Variants of a minibinder against ribosomal protein uL10

The binder covers a long, mostly helical surface of the bacterial large ribosomal subunit protein uL10, running from an acidic patch into a stretch rich in leucine and alanine.

Target sequence: MSSAIEQKKLIVDEIADKFKASKSTVVVDYRGLTVAEVTELRKQLRDAGIEFKVYKNSMARRAAEASELSGLNEALTGPNAIAFSNEDVVAPAKILNDFAKKHEALEIKAGVIEGNIASVEDVKALAELPSREGLLSMLLSVLQAPIRNLALAAKAVADQKEEQGA

Starting binder, with 87 residues in three helices: SKELEELFREVLRDAAEELIEMLKKFLRRKSPSKNIGYLFRYVRKEVEEIYEEYGGDFYEIYKKELKKAGGKNVEYAKEAYRILRSQ

The structures and binding effects described here, however plausible, are computed rather than measured. Each variant is compared with the parent sequence, meaning the best design so far, and substitutions carry forward only where stated. Residues belong to the binder unless marked as the target's.

Q: Leu19 touches target Met138 and Leu139, and Ala69 touches target Ala151. Does a variant with tryptophan in place of Leu19 and glutamine in place of Ala69 hold on more tightly?

A: Seemingly not; its predicted grip loosens greatly. The complex cannot be modelled reliably, so contacts offer no explanation.

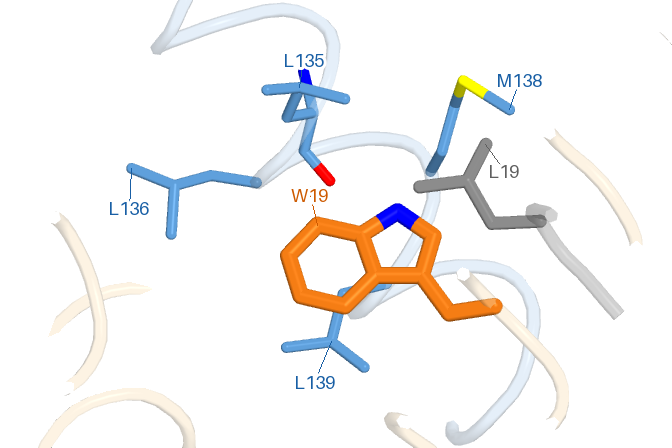
Tryptophan (orange) in place of Leu19 (gray), with target Leu135, Leu136, Met138 and Leu139 (blue). Only one of the repeated predictions is pictured each time, with dashes for its possible hydrogen bonds; a bond that most other predictions lack is treated as absent in the text.

Q: Leu39 meets target Asp122, and Ile50 meets target Arg132, Leu135 and Leu136. Is phenylalanine in place of Leu39, with valine in place of Ile50, a gain, a loss or neutral for binding?

A: A large predicted loss. Phe39 adds target Ile113, but Val50 loses target Arg132, and the Tyr38 hydrogen bond and Lys45 salt bridge disappear. Altered packing may unsettle these polar links.

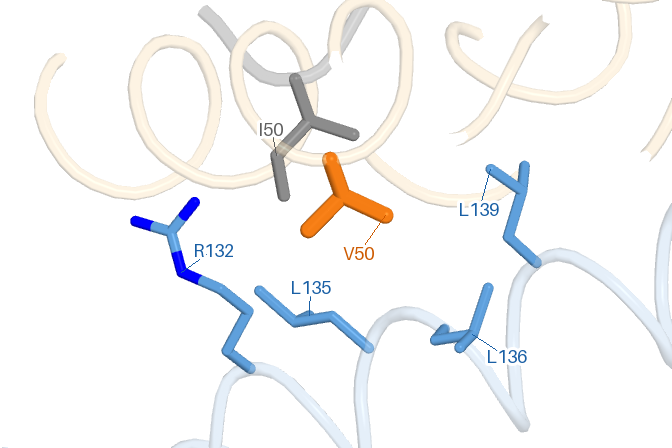
Valine in place of Ile50, with target Arg132, Leu135 and Leu136.

Q: Lys45 forms a salt bridge with target Glu114, and Ala69 touches target Ala151. What is expected from arginine in place of Lys45 and valine in place of Ala69?

A: Probably improved binding, and both carry forward. Arg45 keeps the bridge, Val69 meets target Ala154 and Lys155, and Phe8 gains target Ile147, though Met22 leaves target Val142. Better nonpolar packing may help, but neither substitution can be credited alone.

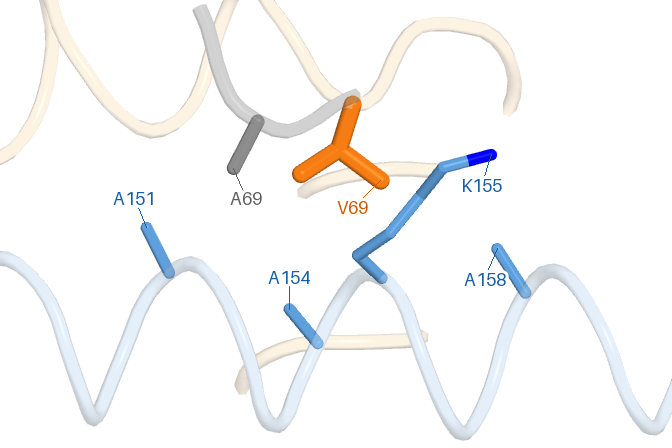
Valine in place of Ala69, old binder overlaid on the new pose, with target Ala151, Ala154 and Lys155.

Q: Tyr62 lies against target Ile147 and Leu150, while Gly71 has no steady partner. How does a variant with phenylalanine in place of Tyr62 and valine in place of Gly71 bind?

A: It is predicted to bind more tightly than the parent sequence, and both carry forward. Phe62 keeps the same partners, and Val71 reaches from a loop to target Ala154 and Lys155. Together they may bury more nonpolar surface.

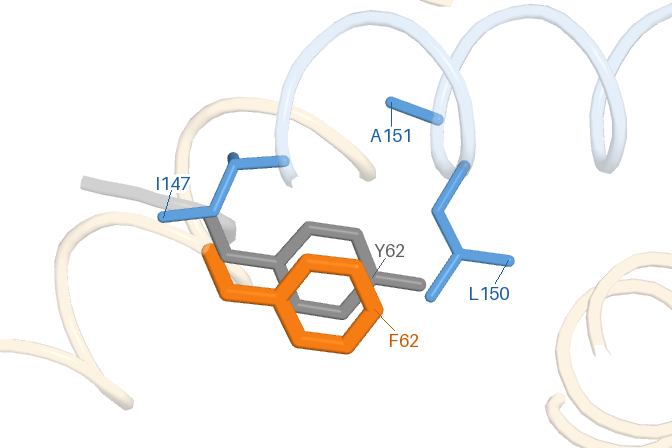
Phenylalanine in place of Tyr62, with target Ile147 and Leu150.

Q: Ser33 grazes target Ser119 and Asp122, and Val69 now touches target Ala151 and Lys155. Do arginine in place of Ser33 and tyrosine in place of Val69 tighten the hold?

A: Seemingly not; the modelled grip stays similar. Arg33 forms a salt bridge with target Asp122 and a hydrogen bond to the backbone of target Ile117. Tyr69 adds target Leu152, while Pro32 loses target Glu121. Extra contacts need not bring a benefit.

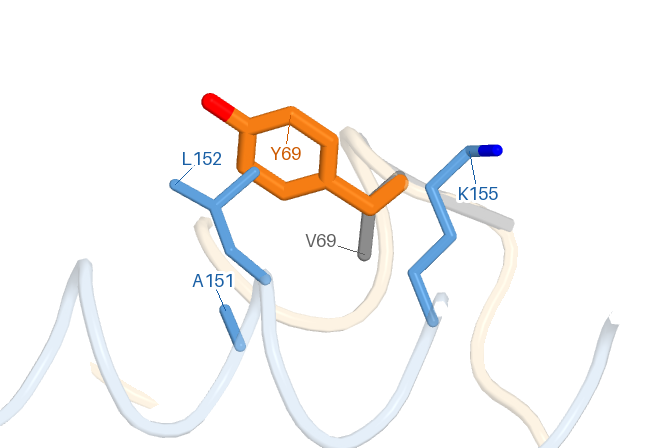
Tyrosine in place of Val69, with target Ala151, Leu152 and Lys155.

Q: In the first helix, Ala15 touches target Leu143, and Phe26 covers target Glu128 and Leu129. Is leucine in place of Ala15, with histidine in place of Phe26, a gain, a loss or neutral?

A: A large computed loss. Leu15 adds target Pro146, but His26 only skims its partners and Glu18 leaves target Val142. Crowding at 15 or the more polar ring at 26 could be responsible.

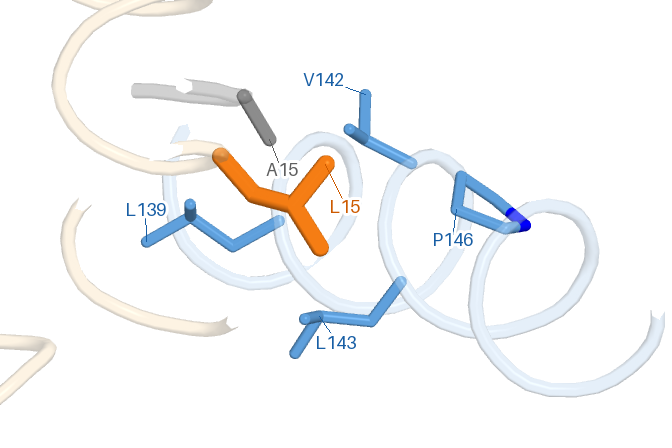
Leucine in place of Ala15, with target Leu143 and Pro146.

Q: Glu46 brushes target Arg132 and Leu135, and Ile83 brushes target Val157. What is expected from aspartate in place of Glu46 and phenylalanine in place of Ile83?

A: Probably much diminished binding. Asp46 touches target Leu135, and Phe83 has no lasting contact. Arg41 and Tyr42 gain polar links to target Glu114, but Leu23, Phe26 and Tyr38 lose some packing, which may matter more.

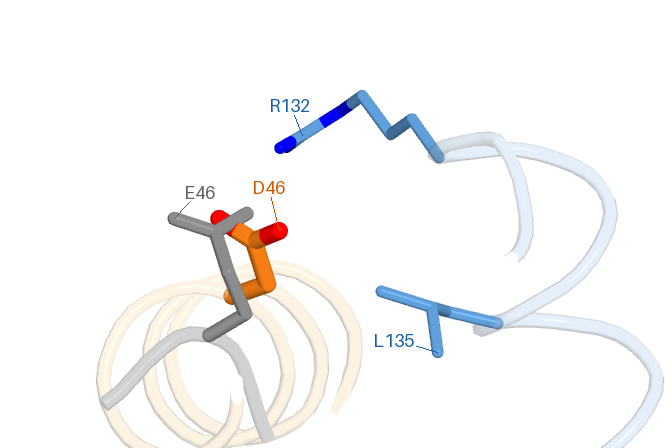
Aspartate in place of Glu46, with target Arg132 and Leu135.

Q: Leu7 grazes target Leu150, and Ala80, in the third helix, faces target Ala153 and Ala154. How does a variant with methionine in place of Leu7 and tyrosine in place of Ala80 bind?

A: More weakly than the parent sequence, by prediction. Met7 has no steady partner, Tyr80 meets target Leu150 and Ala153, and Leu84 loses both. The ring may displace its neighbour.

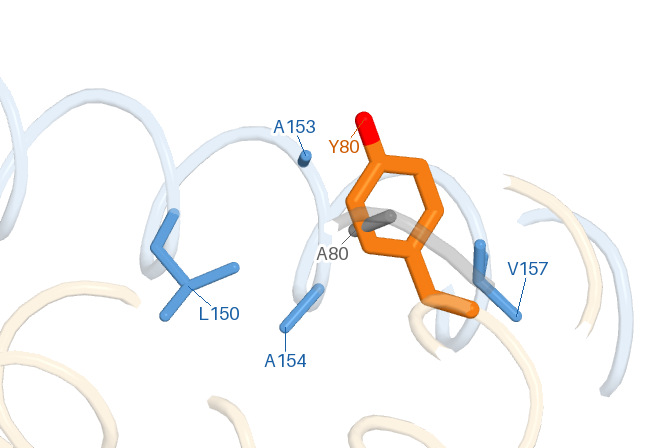
Tyrosine in place of Ala80, with target Leu150, Ala153 and Ala154.

Q: Ala15 touches target Leu143, and Tyr54 rests on target Leu136. Do phenylalanine in place of Ala15 and serine in place of Tyr54 tighten the hold?

A: Seemingly not; the predicted grip loosens sharply. Phe15 adds target Val142 and Pro146, while Ser54 scarcely reaches target Leu136. Excess bulk at one site or lost cover at the other could explain it.

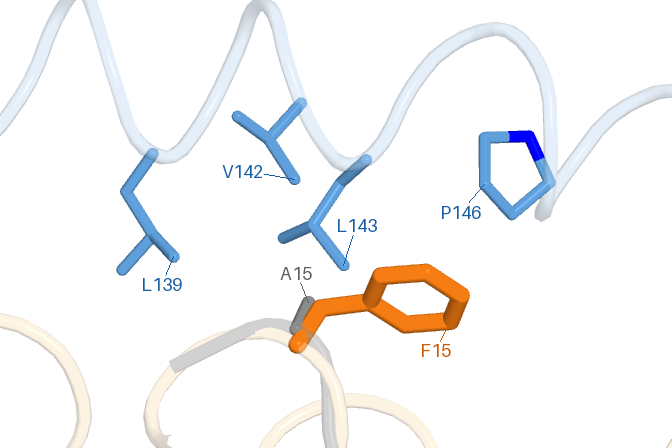
Phenylalanine in place of Ala15, with target Val142, Leu143 and Pro146.

Q: Leu39 meets target Asp122, and Ala80 faces target Ala153 and Ala154. Is methionine in place of Leu39, with leucine in place of Ala80, a gain, a loss or neutral?

A: A large predicted loss. Both keep their partners and Met39 adds target Leu126, but Ser31 and Tyr38 lose packing, and Glu79 loses its salt bridge to target Lys161. Longer side chains may nudge the surfaces apart.

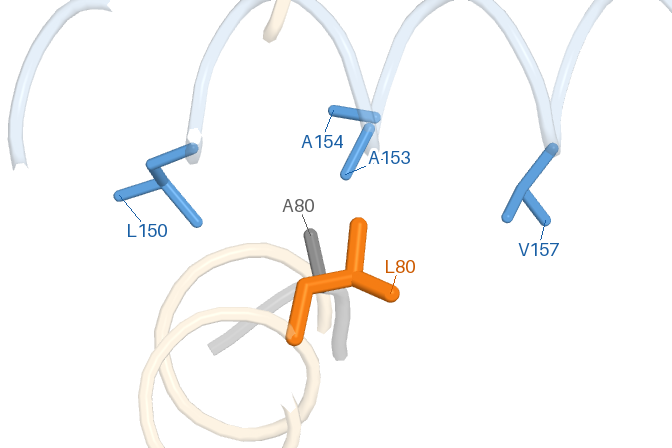
Leucine in place of Ala80, with target Ala153 and Ala154.

Q: Leu23 touches target Pro130 and Leu135, while Ser31 touches target Glu121 and hydrogen-bonds to target Asp122. What is expected from methionine in place of Leu23 and leucine in place of Ser31?

A: Probably little change in binding. Met23 adds target Met138, Leu31 trades the hydrogen bond for packing, and Lys34 gains polar links to target Ser119 and Asp122. Packing lost at Leu27, Lys30 and Pro32 may offset these gains.

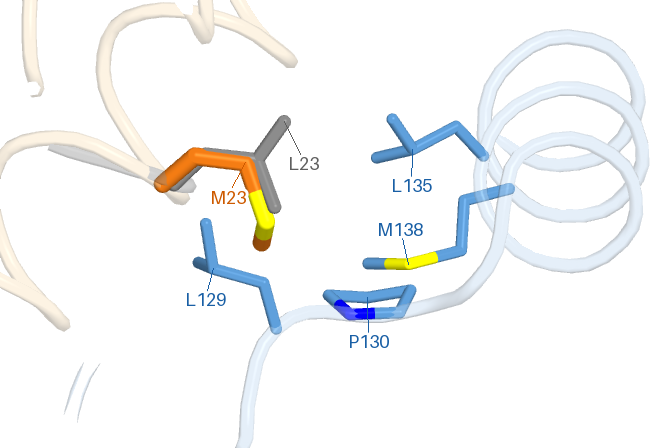
Methionine in place of Leu23, with target Pro130, Leu135 and Met138.

Q: Leu19 touches target Met138 and Leu139, and Ala80 faces target Ala153 and Ala154. How does a variant with proline in place of Leu19 and isoleucine in place of Ala80 bind?

A: It is predicted to bind far more weakly. Pro19 exchanges target Leu139 for target Val142, and Ile80 adds target Leu150 and Val157. Proline, lacking a backbone amide hydrogen, may disturb the first helix, and isoleucine may crowd the third.

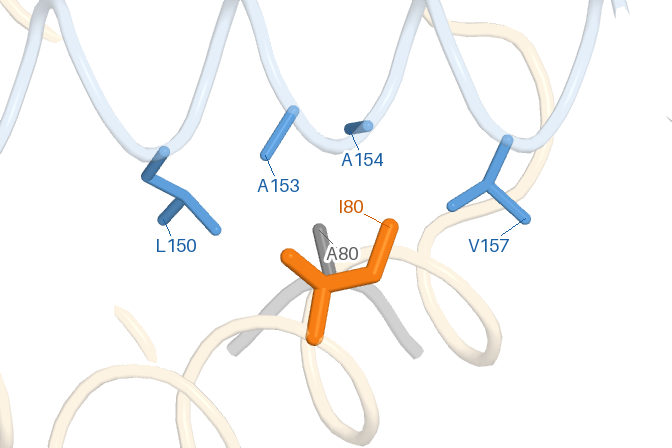
Isoleucine in place of Ala80, with target Leu150, Ala153, Ala154 and Val157.

Q: Leu19 touches target Met138 and Leu139, and Tyr51 grazes the latter. Do isoleucine in place of Leu19 and phenylalanine in place of Tyr51 tighten the hold?

A: Seemingly not; the computed grip loosens. Ile19 keeps its partners and adds target Val142, while Phe51 makes no steady contact. The contacts do not clearly explain the decline.

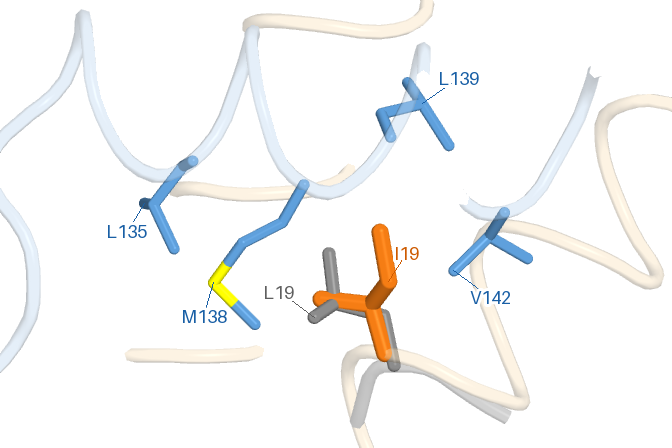
Isoleucine in place of Leu19, with target Met138, Leu139 and Val142.

Q: Phe26 covers target Glu128 and Leu129, and Leu39 meets target Asp122. Is arginine in place of Phe26, with tyrosine in place of Leu39, a gain, a loss or neutral?

A: A large predicted loss. Arg26 merely brushes target Met138. Tyr39 adds target Ala125 and Leu126, and hydrogen bonds form nearby, but Glu18, Leu23 and Leu27 lose contacts. The first helix probably sits less snugly.

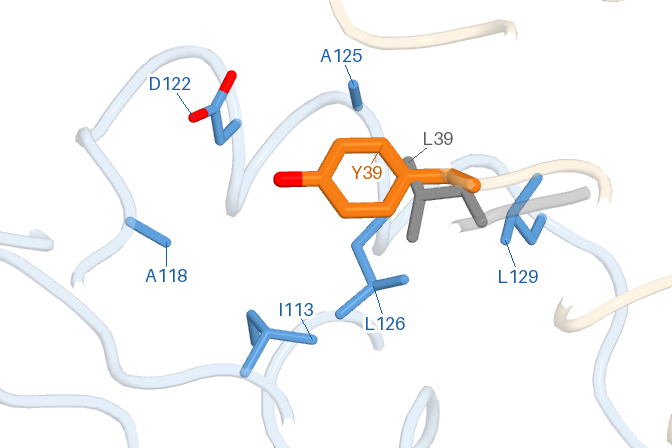
Tyrosine in place of Leu39, with target Asp122, Ala125 and Leu126.

Q: Ser33 grazes target Ser119 and Asp122, and Val69 touches target Ala151 and Lys155. What is expected from aspartate in place of Ser33 and alanine in place of Val69?

A: Probably about the same binding. Asp33 has no steady partner, and Ala69 keeps only target Ala151. Valine seems dispensable here, perhaps because Val71 also covers target Lys155.

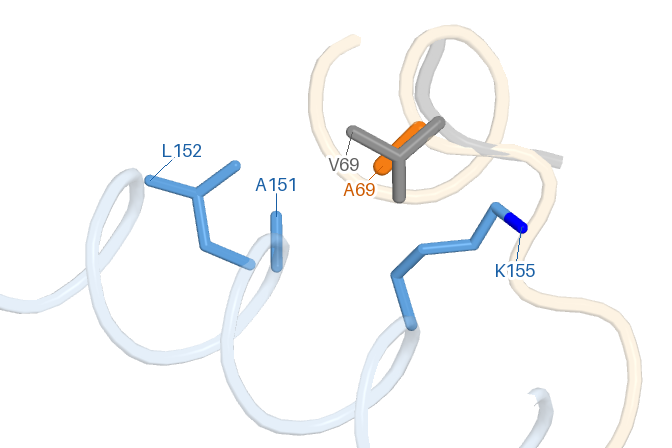
Alanine in place of Val69, with target Ala151 and Lys155.

Q: Glu18 leans on target Val142, and Ser33 grazes target Ser119 and Asp122. How does a variant with aspartate in place of both Glu18 and Ser33 bind?

A: It is modelled as binding more weakly. Neither aspartate stays in contact with the target. Since Asp33 is tolerated in the preceding variant, the shorter reach at 18 is the likelier cause.

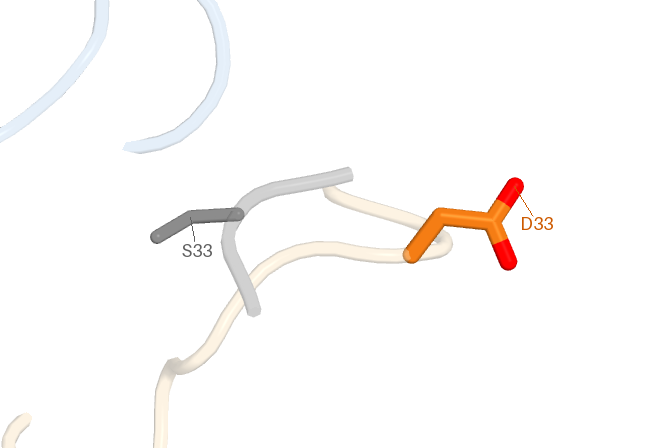
Aspartate in place of Ser33, old binder overlaid on the new pose, with no target residue near enough to draw.

Q: Val11 skims target Leu143, Pro146 and Leu150, and Glu53 forms a salt bridge with target Arg132. Do tyrosine in place of Val11 and aspartate in place of Glu53 tighten the hold?

A: Seemingly not; the predicted grip loosens greatly. Tyr11 meets target Pro146 and Ile147, hydrogen-bonding to the proline's backbone, and Asp53 keeps the bridge. These contacts leave the loss unexplained.

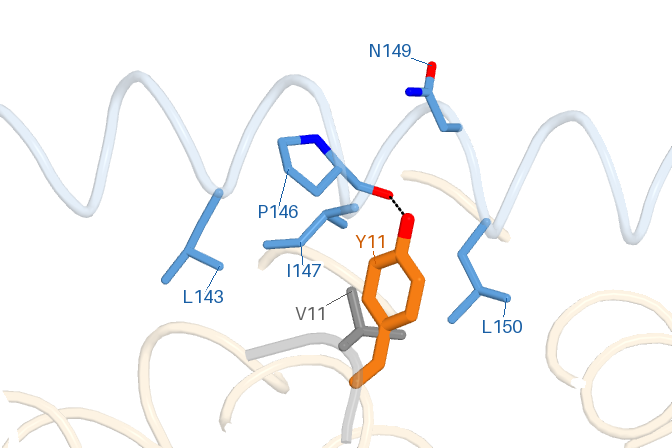
Tyrosine in place of Val11, with target Pro146 and Ile147.

Q: Tyr42 nestles among target Val89, Val90, Leu126 and Leu129, and Tyr81 touches target Leu150. Is phenylalanine in place of both Tyr42 and Tyr81 a gain, a loss or neutral?

A: Roughly neutral, by prediction. Both rings keep their partners, suggesting that the hydroxyls contribute little.

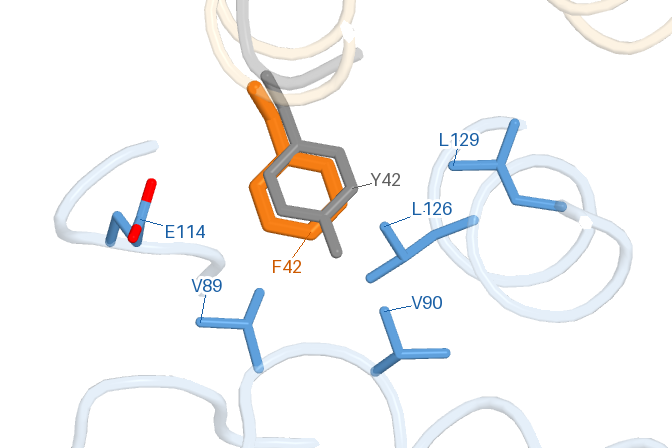
Phenylalanine in place of Tyr42, with target Val89, Val90, Leu126 and Leu129.

The best design overall carries Arg45, Phe62, Val69 and Val71. Its interface is modelled with confidence, and its predicted binding is far better than that of the start.

Its sequence: SKELEELFREVLRDAAEELIEMLKKFLRRKSPSKNIGYLFRYVRREVEEIYEEYGGDFYEIFKKELKKVGVKNVEYAKEAYRILRSQ

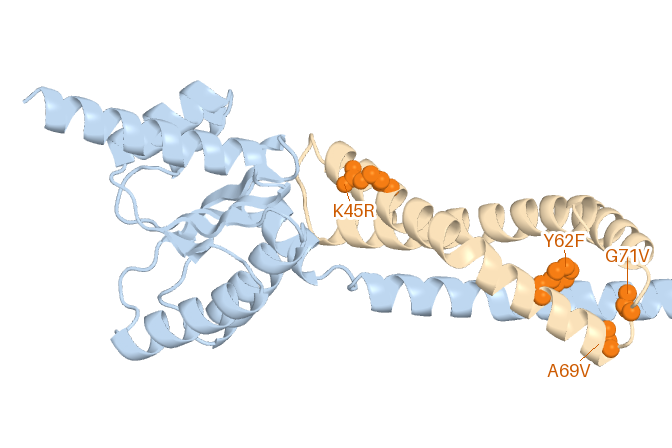
The whole final complex, target pale blue and binder pale orange, with side chains that differ from the start as orange spheres.

The predictions favor a long nonpolar binder face. Leu19, Leu23, Phe26, Ile50, Tyr54 and Phe58 cover the target from Leu129 to Leu143, and Phe62 and Val71, introduced together, continue the cover toward target Lys155. Tyrosine or phenylalanine serves at 42 and 81, while 33 and 69 tolerate several side chains. Charged partners complete the interface: Lys30, Arg45, Glu53 and Glu79 pair with target Glu128, Glu114, Arg132 and Lys161, respectively.

The predictions also favor keeping alanine at 15 and 80, leucine at 19 and 39, and glutamate's reach at 18. They disfavor added bulk at those alanines, proline at 19, and polar replacements for the rings at 26 and 54, although each warning is inferred from paired substitutions.